Target, a HicB-like antitoxin domain-containing protein from Cyanophyceae: MPLKRSGEKKMKKLKYRIVIQWSDEDNCYLVGLPDFPGQKWRTHGSTYAESVKNAEEVLESLMELYQKLGESLPEPEINKKREILQK

Starting design, a 63-residue minibinder: DEELVEEFKAFLEQAKEDKEDPKTIYKTMMERINAAEGKRKASHSVVLQMLKLLIEFIDENNQ

Predicted complex (target, then binder):
């Protein structure tokens, strides 16, 4: 099992959802970060792999933005999942 | 694309003069990106560039 290499600021395992959805209108995959309020689609990609890479880059920038704004990061949906399912 | 970036830069200049709250600026930026011309969406590099400009704007105003 490969180990992560250390040496840079290592974010903890992020639990935010990434949505990748094909769009005929835009002829690309739309990428969303539904745990973050506001914009439904944050970026896009031409392949699944590119879409994931782009999602991670946007996510990192959004987290930095929240820090600069003094805002608490959104609660990952997985942390809320058992309450939603019980309803 | 470059038109969205230039519009956002102009928006930031106006917001700086009006001393607008950075949280409101971020919300307005996201609404403008969502409401921008439906012919095309902002490229990934444009999205990152706009986020970087906003982060830099906040850093300057926190000093």
């Amino acid at each position: 099992m490969p180990l992560k290499r250390s040496g840079e600021k290592k974010m903890k395992k992020l639990k935010y959802r990434i949505v990748i959805q094909w769009s005929d209108e835009d002829n690309c995959y739309l990428v969303g970060l539904p745990d973050f309020p506001g914009q439904k689609w944050r970026t896009h990609g031409s392949t699944y792999a590119e879409s994931v890479k782009n999602a991670e880059e946007v996510l990192e920038s959004l987290m930095e933005l929240y820090q600069k704004l003094g805002e608490s990061l959104p609660e990952p949906e997985i942390n809320k999942k058992r309450e939603i399912l019980q309803k | 694309d470059e038109e969205l970036v230039e519009e956002f830069k102009a928006f930031l200049e106006q917001a700086k003069e009006d001393k607008e709250d950075p949280k409101t600026i971020y919300k307005t930026m996201m609404e403008r990106i969502n409401a921008a011309e439906g012919k095309r969406k902002a490229s990934h590099s444009v999205v990152l560039q706009m986020l970087k400009l906003l982060i830099e704007f906040i850093d300057e105003n926190n000093q």

The site ran along the target helix from N54 to L69 and onto the neighbouring strand and loops. The binder's third helix laid L48, L51, L54, I55 and I58 against that helix, while its second helix and the connecting loop reached target Q39, R42 and H44. All structures and binding outcomes here were computed, and none was measured.

The first mutation was K to P at position 41, and predicted binding held. In the binder's loop, the lysine had rested against target C28, L30 and H44. Proline kept the last of these and lay along target W41, R42 and T43, apparently an even trade. The starting design remained the current lead.

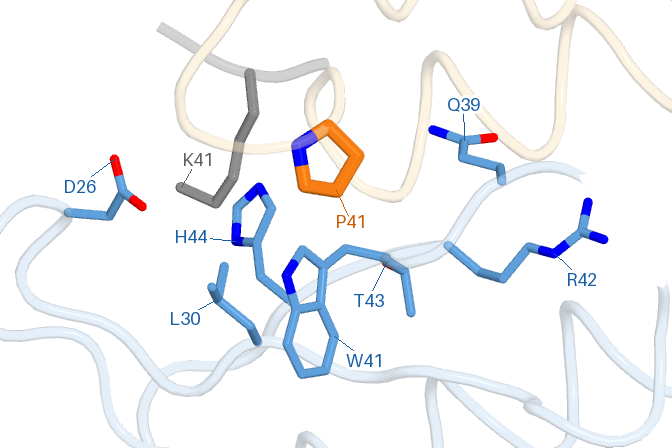
K to P at position 41, with the old side chain gray, the new one orange and target residues, including W41, R42 and H44, blue. Only one of the repeated predictions is pictured each time, with dashes for its possible hydrogen bonds; the text counts only contacts that most of the models share.

The variant with L to Y at position 51 seemed, in the prediction, to bind more strongly, and it became the current lead. Leucine, in the third helix, had touched target S61. Tyrosine also reached L62 and hydrogen-bonded to R42, taking over both contacts from binder Y26. A long ring with a polar tip probably suited a spot where a hydrophobic surface adjoins an arginine.

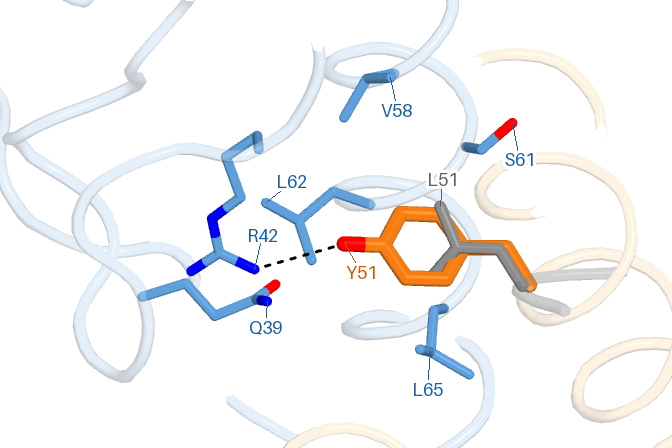
L to Y at position 51, with target R42, S61, L62 and L65.

For L to I at position 48 with I to T at position 55, the computed call was no real change, and neither was kept. Isoleucine covered target E57 and V58 as leucine had. Threonine kept target E64 and K68 but lost L65, which binder Y51 now touched, perhaps making up the difference.

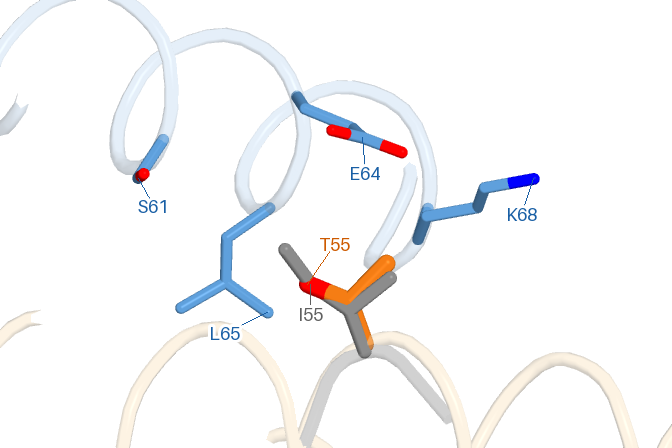
I to T at position 55, with target E64, L65 and K68.

Per the model, M to I at position 30 with V to I at position 47 probably enhanced recognition by a wide margin, and both joined Y51 in the current lead. Position 30, in the second helix, stayed against target Q39. In the third helix, valine had only grazed target R42 and V58, whereas isoleucine, one carbon larger, settled on T43. Binder Y26 also regained target R42 and L62, and Y51 reached target L65. This suggests a better seating of both helices, though the gain cannot be assigned to either mutation alone.

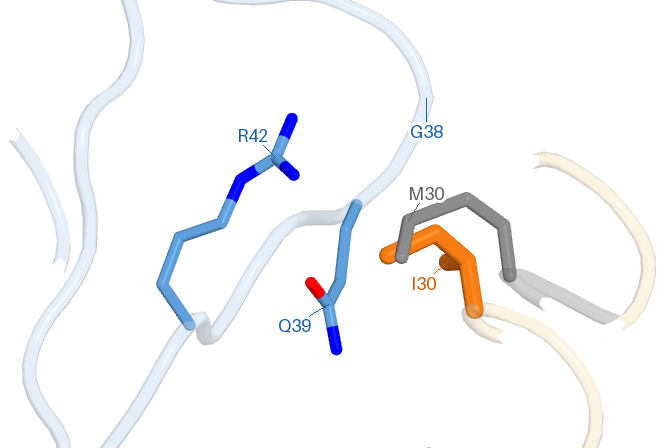
M to I at position 30, with target G38, Q39 and R42.

Changing L to K at position 48 probably left the modelled binding just as tight, so leucine stayed. Lysine gave up the contact with target V58 and formed a salt bridge with E57. The charge pair may have roughly repaid the lost hydrophobic packing.

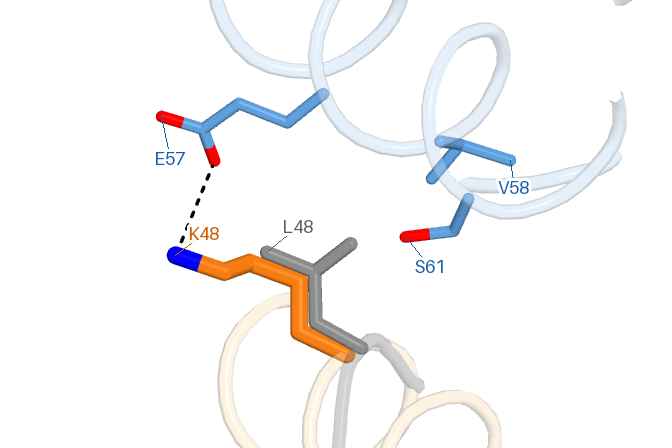
L to K at position 48, with target E57, V58 and S61.

The predicted outcome of Y to M at position 26 with H to D at position 44 was a much less stable complex. Methionine kept target L65 and L69 but lost L62 and the hydrogen bond to R42. The binder's histidine had hydrogen-bonded to target T43, N54 and E57, while aspartate merely lay against R42 and T43. The backbone bond from binder A42 to target H44 went too. New salt bridges from binder R40 to target E25 and D26 evidently did not compensate, and both mutations were dropped.

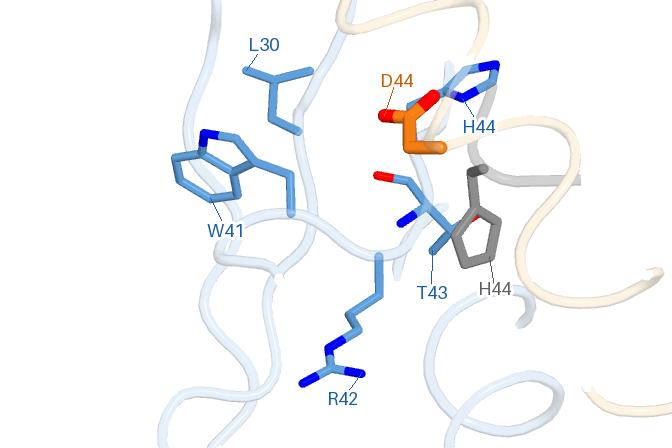
H to D at position 44, with the old binder laid onto the new pose beside target R42, T43 and H44.

Next came I to P at position 55, and predicted binding worsened sharply. Proline still touched target L65 and K68 but lost E64, and binder Y51 left target L65 while gaining a hydrogen bond to Q39. These shifts seem small for such a loss. More likely proline, which lacks a backbone amide hydrogen, disturbed the third helix in a stretch that faces the target.

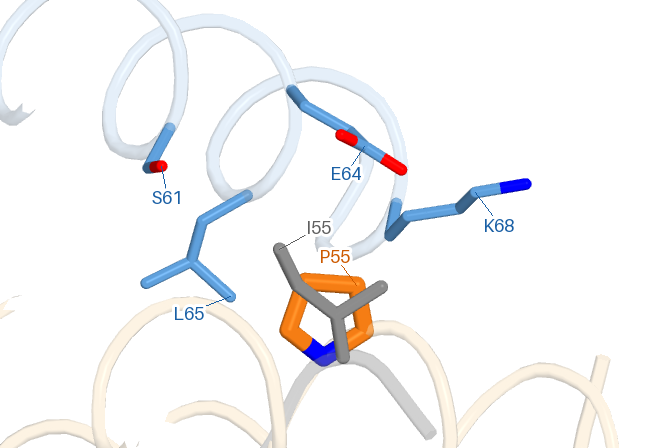
I to P at position 55, with target E64, L65 and K68.

The variant combining K to E at position 41 and I to R at position 58 appeared in the model to bind far less strongly than the current lead. The lysine had been lying against target D26 and H44, and the isoleucine against K68 and L69. The variant could not be placed reliably, so its contacts are unknown. Repulsion is plausible at either site, with glutamate near target D26 and arginine near K68.

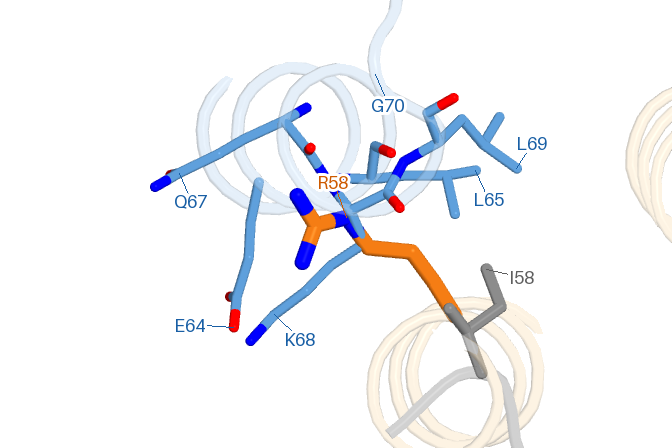
I to R at position 58, with the variant laid onto the earlier design's pose beside target K68 and L69.

For H to P at position 44, the computed call was weaker binding. Proline touched target H44 and N54 but could not replace the histidine's hydrogen bonds to T43, N54 and E57. Since this mutation came alone, it gave more direct evidence that the binder's histidine mattered, probably through those bonds.

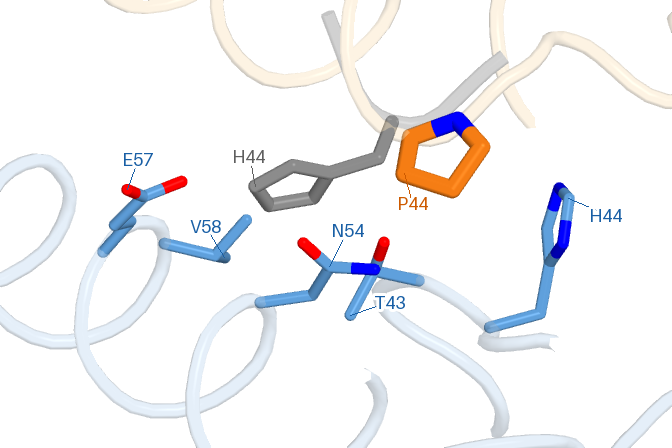
H to P at position 44, with target T43, H44, N54 and E57.

According to the model, I to V at position 47 with D to N at position 59 probably impaired recognition. Valine withdrew from target T43 and again only brushed R42 and V58. Near the end of the third helix, asparagine replaced the salt bridge to target K68 with a hydrogen bond. Either the lost packing or the lost charge could have been responsible.

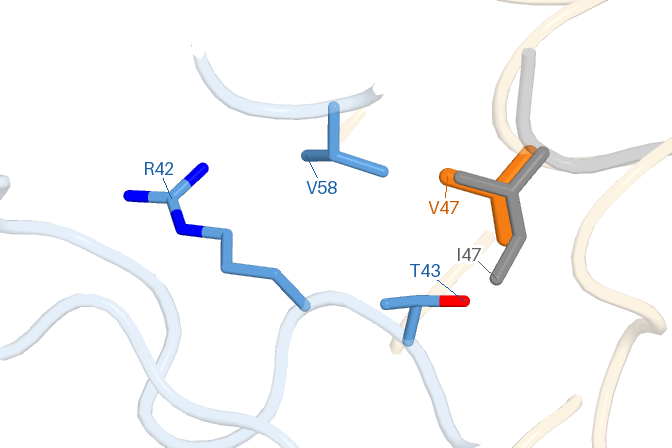
I to V at position 47, with target R42, T43 and V58.

Changing Y to A at position 51 was predicted to leave the binder holding on far less tightly. Tyrosine had hydrogen-bonded to target R42 and covered S61, L62 and L65, a span that a methyl group cannot match. No dependable arrangement of the complex emerged, which fits the idea that this ring was a central anchor.

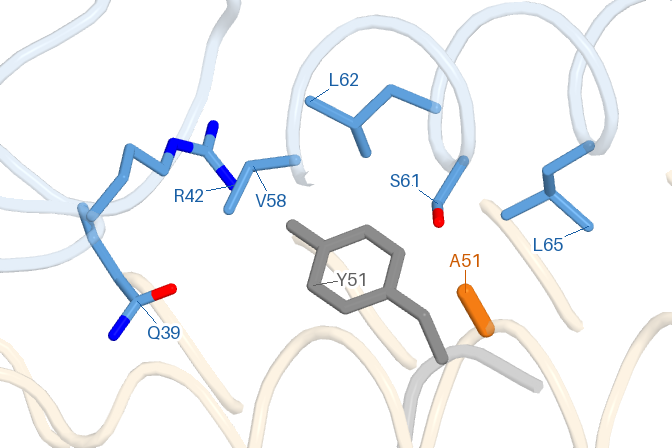
Y to A at position 51, with target R42, S61, L62 and L65.

The modelled outcome of K to I at position 23 was a complex of about the same stability, and the current lead stood. This lysine in the second helix had formed a salt bridge with target E71. Isoleucine scarcely reached E71 or L69, and binder Y26 also lost target L69. The salt bridge therefore looked dispensable, as charge pairs at the edge of an interface often are.

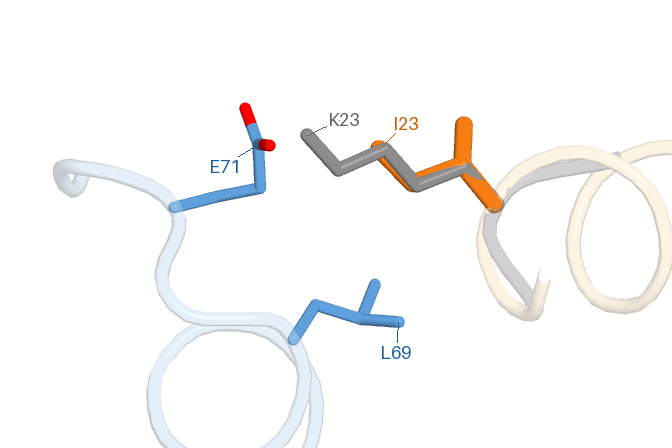
K to I at position 23, with target L69 and E71.

Then came K to H at position 23, and predicted binding again held. Histidine exchanged the salt bridge for a hydrogen bond to target E71 and also leaned on L69. Three quite different side chains had now fared alike here, and lysine was retained.

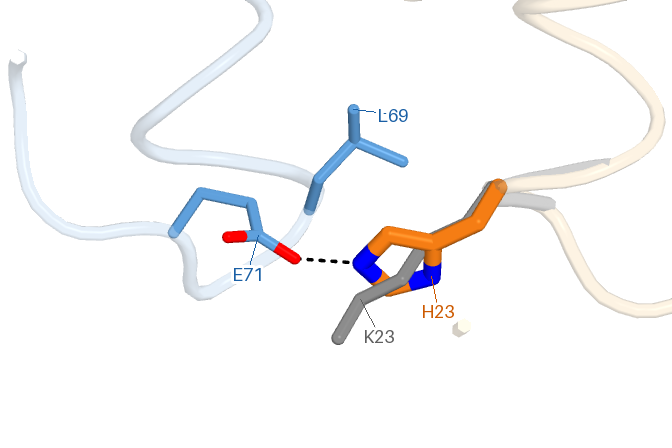
K to H at position 23, with target L69 and E71.

The variant with N to L at position 34 seemed, as computed, to bind about as strongly as the current lead, and it was not kept. The loop asparagine had hydrogen-bonded to target Q39, whereas leucine bonded to it through the backbone and rested on G38. Binder E37 gained a salt bridge to target R42, while binder Y26 lost its bond to that arginine and K23 lost target E71. The gains and losses may have cancelled.

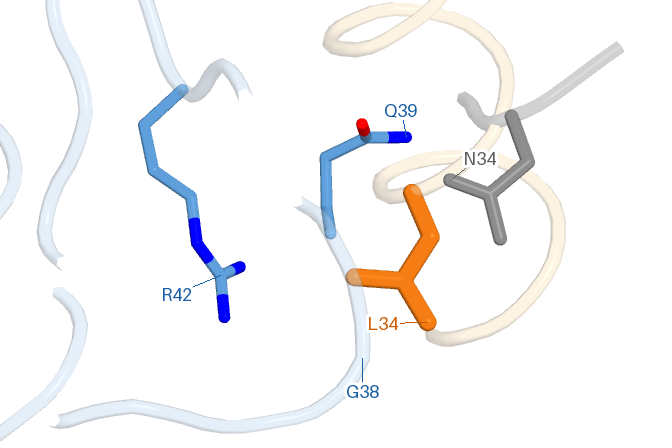
N to L at position 34, with the old binder laid onto the new pose beside target G38, Q39 and R42.

For I to L at position 47, the prediction was weaker binding. Leucine still met target T43, but binder H44 no longer packed against that threonine, and binder K41 came away from target H44. The two side chains are the same size, so shape was the likely cause, with isoleucine's branch near the backbone perhaps fitting its neighbours better.

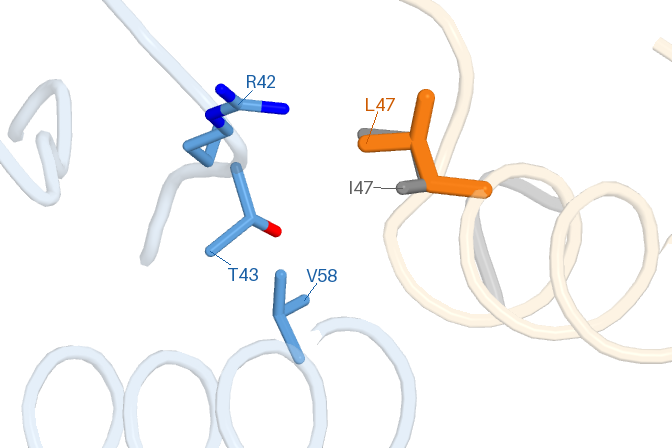
I to L at position 47, with target R42, T43 and V58.

Per the model, P to S at position 22 with K to R at position 52 probably impaired recognition. Serine, like proline, only skimmed target L69, and neither residue at 52 made a lasting target contact. Elsewhere, binder Y26 lost its hold on target R42 and L62, and binder K23 its packing against target E71. The effect looked indirect and could not be traced to one mutation.

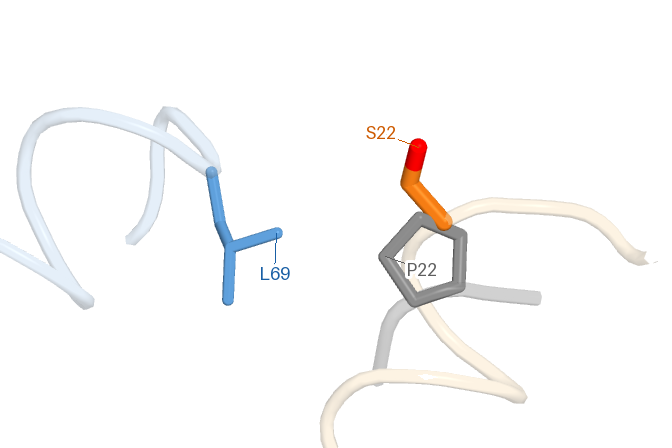
P to S at position 22, with target L69.

Changing I to F at position 33 probably tightened the modelled binding, and this variant became the current lead. Isoleucine, at the end of the second helix, had hardly reached target Q39, and phenylalanine had no persistent target contact at all. Its neighbours gained, however: I30 met target G38, N34 added a backbone hydrogen bond to target Q39, and A36 touched target W41. The larger ring may have repacked the binder so that helix and loop sat closer to the target.

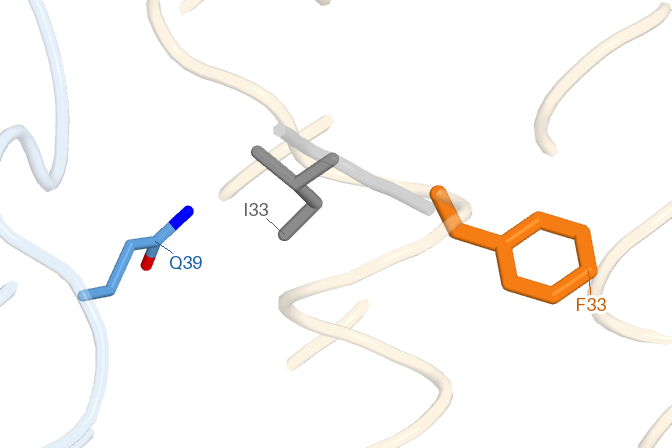
I to F at position 33, with target Q39.

The predicted outcome of P to D at position 22 was a less stable complex, so proline stayed. Both residues made only glancing contact with target L69, and the one loss was a distant hydrogen bond from binder N34 to target Q39. The local contacts do not explain the result, though proline may help set the start of the second helix.

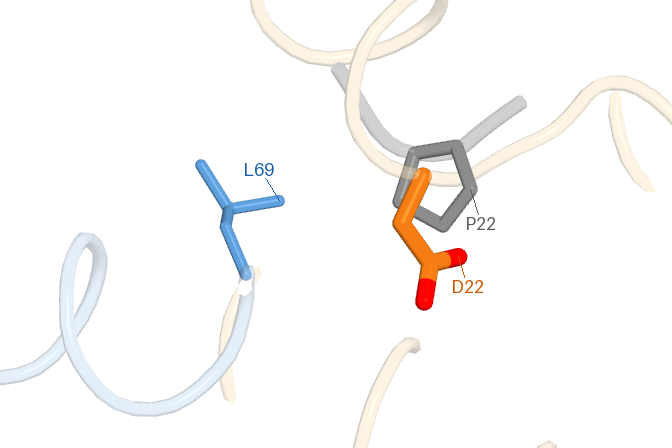
P to D at position 22, with target L69.

The best design overall carried I30, F33, I47 and Y51. It had a confidently modelled interface and was predicted to bind far better than the starting design.

Its sequence: DEELVEEFKAFLEQAKEDKEDPKTIYKTMIERFNAAEGKRKASHSVILQMYKLLIEFIDENNQ

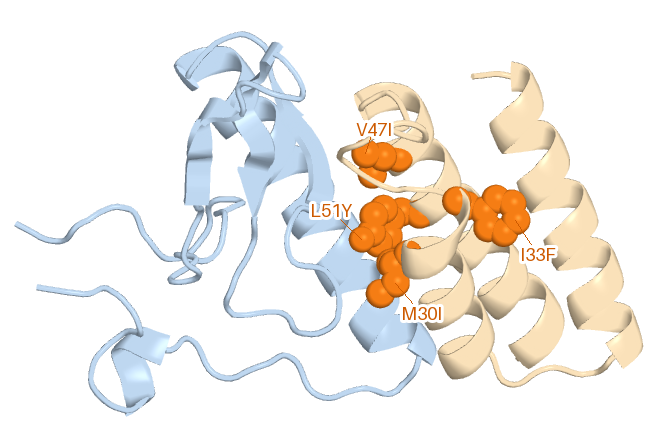
The whole final complex, with the target pale blue, the binder pale orange and the side chains that differ from the start as orange spheres.

Against this target, the predictions favored a binder anchored by tyrosine at 51, bonding to target R42 while covering L62 and L65. They also favored histidine at 44 for target T43, N54 and E57, and isoleucine over leucine at 47. Around these, binder Y26, L54, I55 and I58 covered the target helix and D59 paired with target K68, although their separate contributions were not established. Phenylalanine at 33 and proline at 22 appeared to help indirectly, while positions 23, 34, 41 and 48 each tolerated a change in chemistry. The predictions disfavored alanine at 51, proline at 44 or 55 and aspartate at 22. On the less certain evidence of paired mutations, they also argued against putting acids near target D26 or E57, or a positive charge beside target K68.